# A nanobody against a Chloroflexota anti-sigma factor antagonist

The surface this nanobody covers, on an anti-sigma factor antagonist from a Chloroflexota bacterium, is formed by two helical stretches and their adjoining loops. Leucine and valine side chains lie among polar and charged neighbours. The structures and binding effects described here are a prediction model's plausible estimates, and none has been measured.

Target sequence: MSHSAFSDPHRIQYFEVIGRVDGTNTVSLFETLDKAIANGFTQLILDLNGVVYINSAGLRELVMIFKRVQQKGGMLHIANPSDYVKTVLELVGLDTLFEIHTNFSLDLLNLSRDNGSILHPQICYLS

Starting nanobody sequence: QVQLQESGGGLVQAGGSLRLSCAASGSTSGILVMGWYRQAPGKEREQVAGIFRDGSTNYADSVKGRFTISRDNDTVYLQMNSLKPEDTAVYYCAALKFPSRGSLDFTIYWGQGTQVTVSS

Backbone model:
């Protein structure tokens, strides 16, 4: 997917994730993202600036989300991973499946300016 | 825990070849993937190549076709052919180990690095 994936803001859902991506949150990042996919959002952005840990359960969740959005012709974008998280993703080869963005800001997409059509940022507490 | 020892760096003319080695020792049974990173002065560390237990590999676009990663037990090699001045960097071995008992977190181990210098 190229940067043109952000050309339709009506299809973008942004989430700020805070805590550990370790499989322990039961209100679940997966449920929230699956609902967004069901509502027609095909470009999912997970901003990981607040995430310092990821483990095997967390990676499995990310892969499941990716597969779900890919089935709808979309993409899972990982924004602002820490050096640790980025290194884990690179070593396991998942950086080739996801679109990785460093220095991402929601302002770069002008999402706050579209009247009634822009996804509201959501915060997922995972600890 | 895990110790990583790199060797094989050095000075070589452009177009030349080098072979890097990384030997893992200690508690190596949980290592999922080993790989090579590099860091040139003033630049961020970047992935070069990786190899999983099952032998599957990945490469950065900048080295595809020139570099080959391979493994013999707990030793990983990087064969670097057709070297260019822009390949000059400190090369680091990395290993990602499965979570230990009582933790689901991966552990990343790094070697001390070996200098590769490619002269024009």
């Amino acid at each position: 997917m190229s940067h043109s994936a952000f050309s339709d803001p009506h299809r973008i859902q942004y989430f700020e994730v805070i805590g550990r991506v370790d499989g322990t949150n039961t209100v679940s990042l997966f449920e929230t993202l699956d609902k967004a996919i069901a509502n027609g959002f095909t470009q999912l952005i997970l901003d990981l600036n607040g995430v310092v840990y990821i483990n095997s359960a967390g990676l499995r969740e990310l892969v499941m989300i990716f597969k779900r959005v890919q089935q709808k012709g979309g993409m899972l974008h990982i924004a602002n991973p820490s050096d640790y998280v980025k290194t884990v993703l690179e070593l396991v080869g998942l950086d080739t499946l996801f679109e990785i963005h460093t220095n991402f800001s929601l302002d770069l997409l002008n999402l706050s300016r579209d009247n009634g059509s822009i996804l509201h940022p959501q915060i997922c507490y995972l600890s | 825990q895990v110790q990583l020892q790199e060797s094989g760096g050095g000075l070589v003319q452009a177009g030349g070849s080098l072979r890097l080695s990384c030997a893992a020792s200690g508690s190596t049974s949980g290592i999922l993937v080993m790989g090579w990173y590099r860091q040139a002065p003033g630049k961020e560390r970047e992935q070069v190549a990786g190899i999983f237990r099952d032998g599957s590999t990945n490469y950065a676009d900048s080295v595809k076709g020139r570099f080959t990663i391979s493994r013999d037990n707990d030793t990983v090699y990087l064969q670097m052919n057709s070297l260019k001045p822009e390949d000059t960097a400190v090369y680091y071995c990395a290993a990602l180990k499965f979570p230990s008992r009582g933790s689901l977190d991966f552990t990343i181990y790094w070697g001390q690095g070996t200098q590769v210098t490619v002269s024009s």

Numbering runs sequentially along each chain and follows no antibody scheme. Target residues are always marked as such, and all others belong to the binder.

At the start, V33 in CDR1 and L96 in CDR3 rest against target L91, while F52 in CDR2 meets target V92. Further along CDR3, F106 bridges the two helices and I108 lies on target Y84 and T87. Framework residues Y37 and Q47 hydrogen-bond to target E90. Each variant is made from the current lead, the best design so far, and compared with it.

## CDR3 beside target N55

The first variant, L104E, is expected to enhance affinity. Leucine only leans on target N55. Glutamate keeps that contact, adds hydrogen bonds to target S56 and the backbone of target A57, and forms a salt bridge with target R60. An acid probably suits this polar, positively charged spot better than a hydrocarbon does. L104E is carried forward.

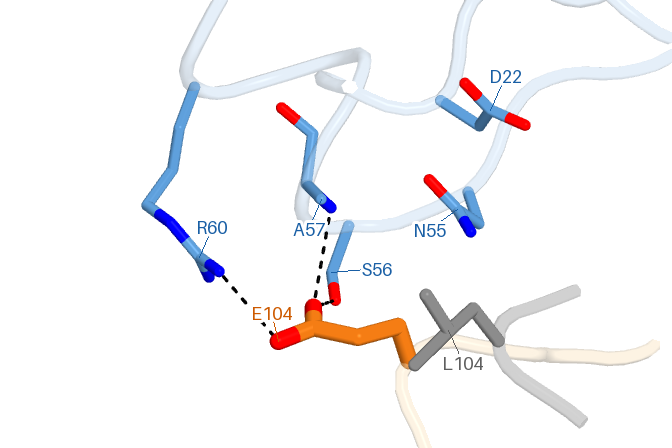
L104E, with the old side chain in gray, the new one in orange, and target D22, N55, S56, A57 and R60 in blue. Only one of the repeated predictions is pictured each time, with dashes for its possible hydrogen bonds; the discussion ignores those that don't recur across predictions.

## CDR1 and CDR2 around target L91

Together, V33A, M34V and N58R come out ahead in the prediction. Where asparagine only grazed the surface, R58 in CDR2 hydrogen-bonds to the backbone of target G93 and pairs with target D95. In CDR1, A33 still touches target L91, and V34 hardly reaches it. The new salt bridge is an attractive explanation, but the effects cannot be separated. All three substitutions join the current lead.

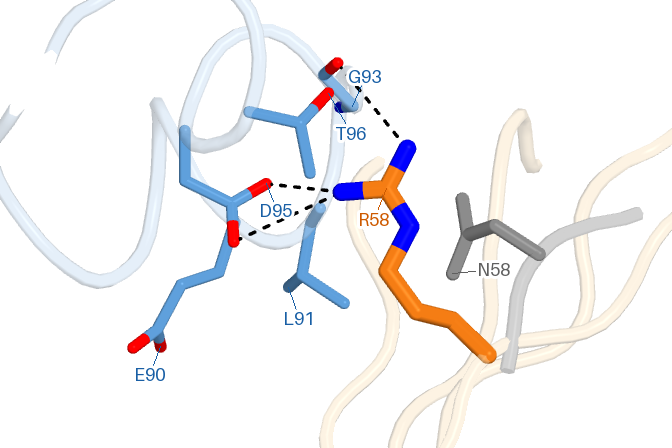
N58R beside target E90, L91, G93, D95 and T96.

A33L is strongly disfavored by the calculation. Alanine sits against target L91, yet the larger leucine finds no stable contact, although V34 and Y37 now touch that target residue. The likely reason is too little room for leucine to settle. The current lead keeps A33.

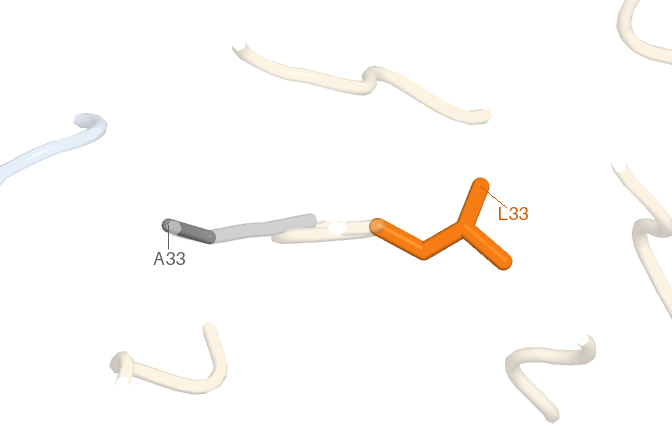
A33L, with the old binder laid onto the new pose and no target residue near enough to draw.

## CDR3 across the two helices

Combining A95L, E104Q and F106N is expected to reduce affinity sharply. Neutral Q104 loses the salt bridge to target R60 and the bonds to target S56 and A57. Small, polar N106 gives up the ring's contacts with target L59, V88 and V92, while position 95 loses only a faint touch on target L91. Lost charge pairing and lost nonpolar burial could both contribute, and none of the substitutions is kept.

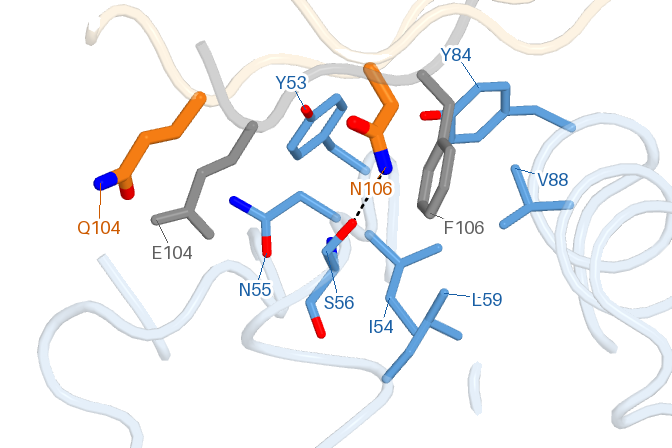
F106N and E104Q with target Y53, I54, N55, S56, L59, Y84 and V88.

## The stretch from target E90 to D95

G35T, in CDR1, is predicted to be harmful and is dropped. Threonine, like glycine, scarcely reaches target L91. Around it, A33 and F52 lose their contacts with that leucine, while I108 gains one. A side chain here may disturb the fit of its neighbours.

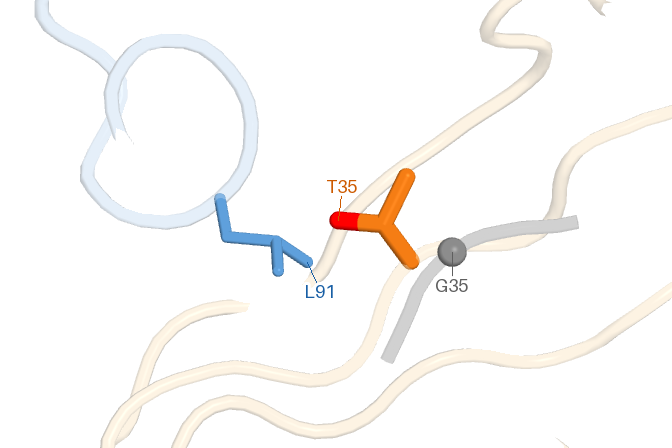
G35T next to target L91.

With R58H, the design comes out behind in the prediction. Shorter and mostly uncharged, histidine merely brushes target E90, losing both the salt bridge to target D95 and the hydrogen bond to target G93. This suggests that the reach and charge of arginine matter, and R58 stays.

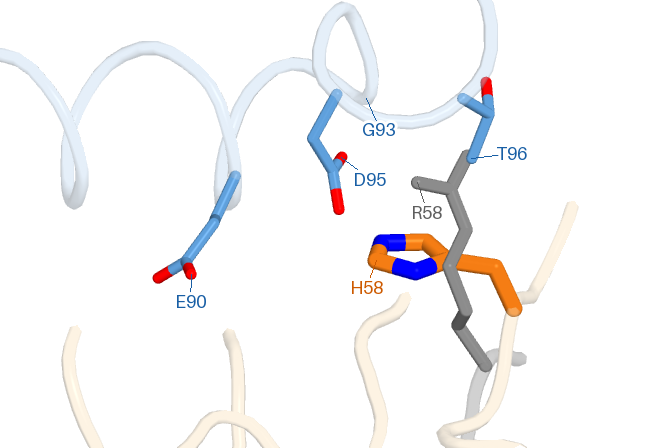
R58H with target E90, G93, D95 and T96.

The substitution G35E is expected to hurt badly. Glycine lay just within reach of target L91, but the variant yields no reliable binding arrangement, so its contacts cannot be read. Since threonine is also disfavored, space is probably scarce, and a charge beside a leucine may add to the cost. G35 is retained.

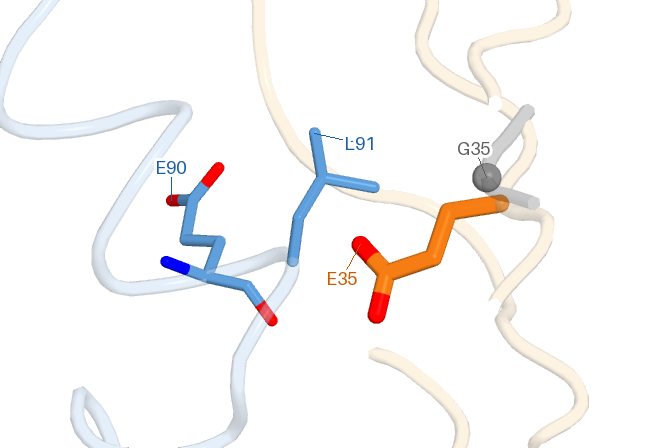
G35E near target E90 and L91.

## CDR3 near target Y53 and L59

F106Y is predicted to be harmless, with no clear gain. Tyrosine covers the same target residues as phenylalanine: N55, S56, L59, V88 and V92. The shared ring appears to do the work, with little to show for the hydroxyl. The current lead keeps F106.

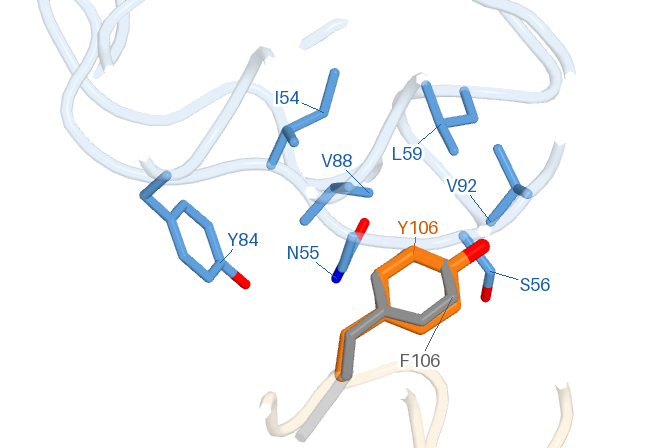
F106Y among target I54, N55, S56, L59, Y84, V88 and V92.

One position earlier, D105Y leaves expected affinity about the same. Aspartate touches and hydrogen-bonds to target Y53. Tyrosine spreads over target D22, Y53, I54 and N55 and bonds to target R20 and D22, but E104 loses a backbone bond with target S56. The gains and losses may cancel, and the substitution is not adopted.

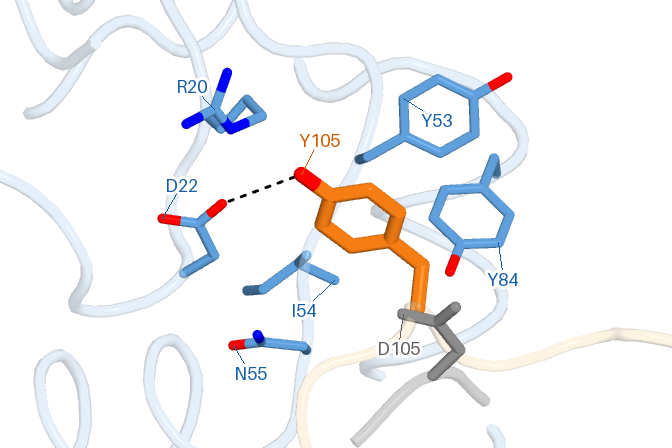
D105Y with target R20, D22, Y53, I54, N55 and Y84.

## The nonpolar patch and its rim

A variant carrying A33G, F52W and F106L comes out level in the prediction. G33 nearly loses touch with target L91, and L106 keeps target L59 but no longer reaches target V88 or V92. Meanwhile, W52 extends onto target V92 and hydrogen-bonds to the backbone of target L91. One larger side chain may compensate for two smaller ones. The current lead is unchanged.

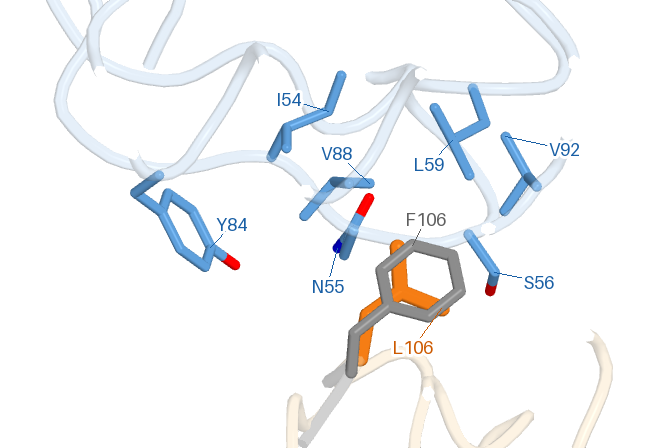
F106L facing target I54, N55, S56, L59, Y84, V88 and V92.

For A33W, the calculation points to a large loss of affinity. Alanine fitted against target L91, whereas with tryptophan the nanobody cannot be placed with confidence. As with leucine, excess bulk is the probable cause, and the variant is set aside.

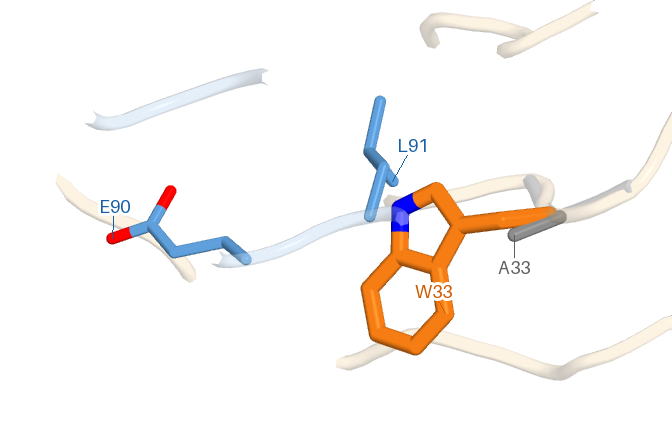
A33W laid onto the earlier design's pose, with target E90 and L91.

Making A33F, F52Y and F106V together is predicted to be very harmful. The original residues cover target L91, G93 and the surface around target V88, but no dependable complex emerges for comparison. F33 fits the pattern of poorly tolerated bulk, though the other substitutions may share the blame. None is carried forward.

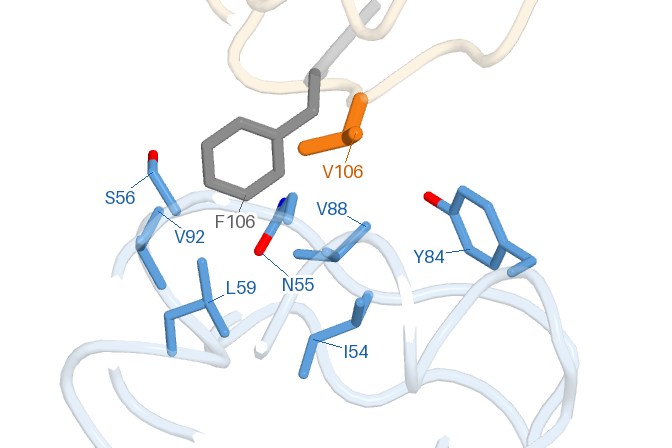
F106V with target I54, N55, S56, L59, Y84, V88 and V92.

The calculation disfavors the combination of F52R, R58Y and F106S. R52 hydrogen-bonds to the backbone of target L91 and V92, but Y58 loses the pairing with target D95, and S106 trades the ring's packing for a backbone bond to target Y84. The nanobody shifts, and E104 loses its backbone bonds to target S56. The new bonds apparently fail to repay these losses, so the current lead stands.

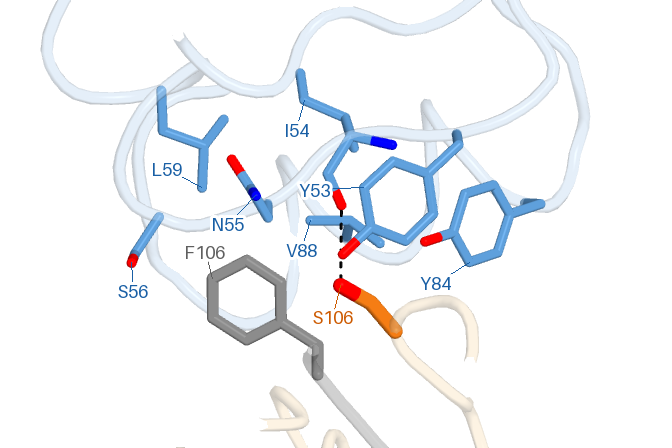
F106S beside target Y53, I54, N55, S56, L59, Y84 and V88.

## Along the CDR3 loop

P99L is expected to help. Proline only skims target S56, and leucine has no lasting target contact, so direct contacts do not explain the gain. Elsewhere, hydrogen bonds appear from D105 to target N55, from the F106 backbone to target Y53, and from Q47 to the backbone of target E90, while E104 loses its bond to target A57. Removing proline's rigid ring may let the loop settle differently. This variant becomes the current lead.

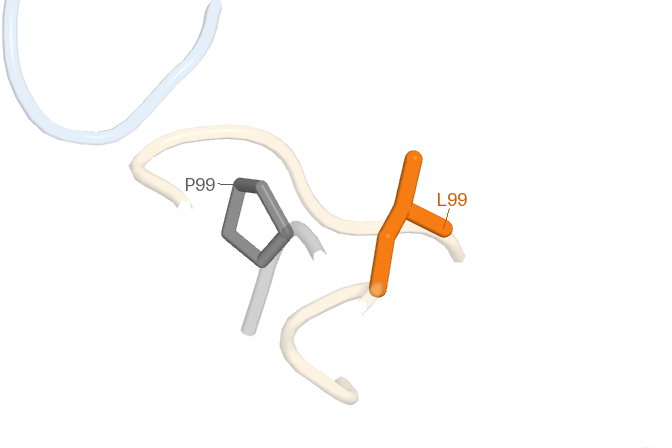
P99L, with the old binder overlaid on the new pose and no target residue close enough to show.

With R53D, L99D and E104T, the nanobody comes out far behind in the prediction. Positions 53 and 99 have no stable target contact before or after. T104 retains backbone bonds to target S56 and adds a hydrogen bond to target N55, but loses the salt bridge to target R60. The pairing of framework R45 with target D83 also disappears. These lost charge pairs are plausible causes, although the new aspartates could act indirectly. The variant is discarded.

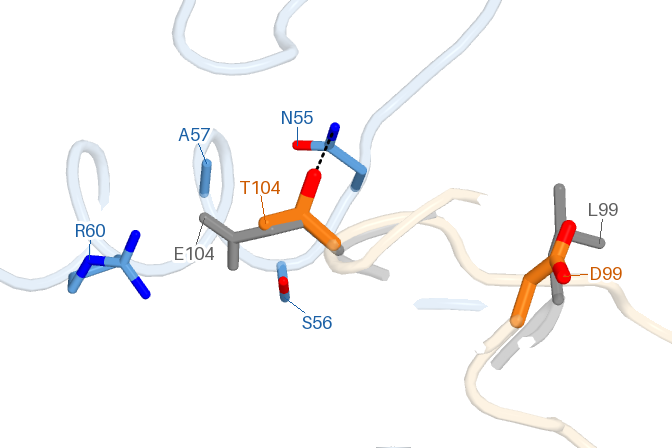
E104T and L99D with target N55, S56, A57 and R60.

F98K makes little difference to predicted affinity. Phenylalanine has only a glancing contact with target S56, and lysine makes no steady one. A position so marginal to the interface can presumably accept very different chemistry. F98 remains.

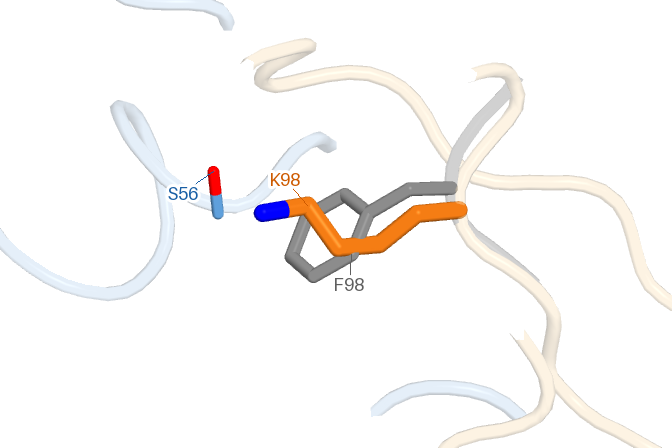
F98K near target S56.

## The face of the helix bearing target T87 and L91

The calculation is indifferent to I108L. Isoleucine lies along target Y84, T87, V88 and L91, whereas leucine holds only the first two. L96 picks up target V88 and Y37 reaches target T87, which may make up the difference. The current lead retains I108.

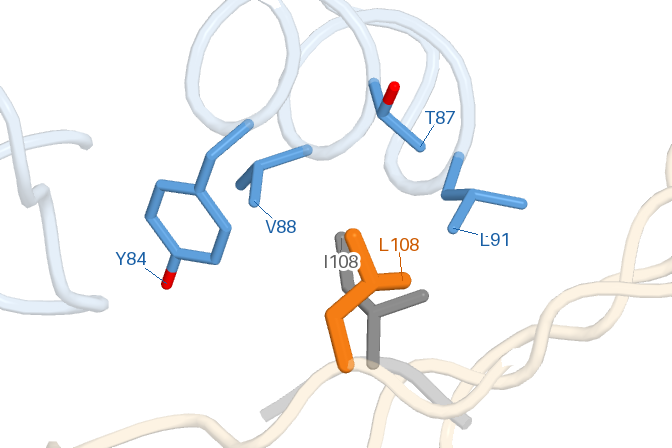
I108L against target Y84, T87, V88 and L91.

Introducing F52W, R58K and L96F together is expected to reduce affinity. K58 preserves arginine's bonds to target E90 and D95, W52 adds packing and a hydrogen bond at target L91, and F96 extends from target L91 to V92. However, A33 loses target L91, and D105 and F106 lose hydrogen bonds to target N55 and Y53, respectively. Two enlarged side chains may crowd the patch, though no single substitution can be blamed. The variant is not kept.

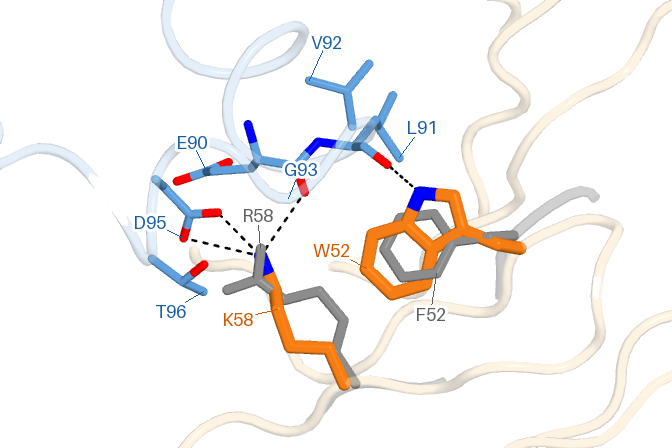
F52W and R58K with target E90, L91, V92, G93, D95 and T96.

## The interface as a whole

The best design overall carries V33A, M34V, N58R, P99L and L104E. It comes out far ahead of the starting nanobody in the prediction, and its interface is modelled with confidence.

Final nanobody sequence: QVQLQESGGGLVQAGGSLRLSCAASGSTSGILAVGWYRQAPGKEREQVAGIFRDGSTRYADSVKGRFTISRDNDTVYLQMNSLKPEDTAVYYCAALKFLSRGSEDFTIYWGQGTQVTVSS

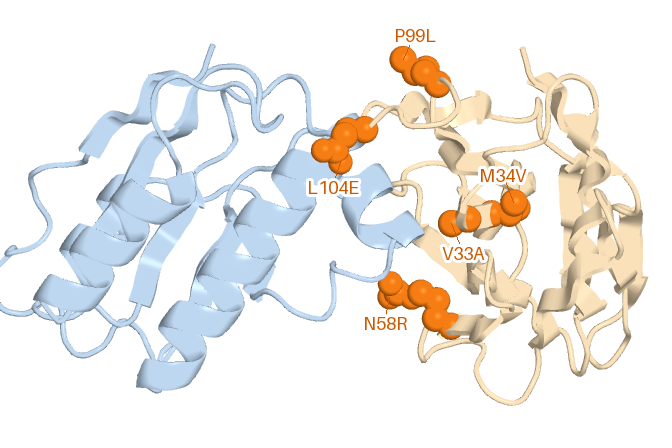
The final complex, with the target in pale blue, the binder in pale orange, and side chains that differ from the start as orange spheres.

The predictions favor a close nonpolar fit over target L59, V88, L91 and V92. An aromatic ring at 106 spans the helices, with phenylalanine and tyrosine serving about equally. A33 and L96 meet target L91, F52 covers target V92 and G93, and isoleucine or leucine at 108 lies on target Y84 and T87.

Around this patch, they favor complementary charges: glutamate at 104 for target R60 and arginine at 58 for target D95. The framework also takes part, with R45 pairing with target D83, Y37 and Q47 bonding to target E90, and W110 resting on target T87. Leucine is preferred to proline at 99, probably through loop shape, while 98 and 105 each tolerate a very different side chain.

The calculations argue against bulky residues at 33, against replacing glycine at 35, and against combinations that remove the flanking salt bridges or put a small polar residue at 106. Extra contacts alone do not ensure higher predicted affinity, particularly around target L91, where small binder residues appear to leave the room needed for a close fit.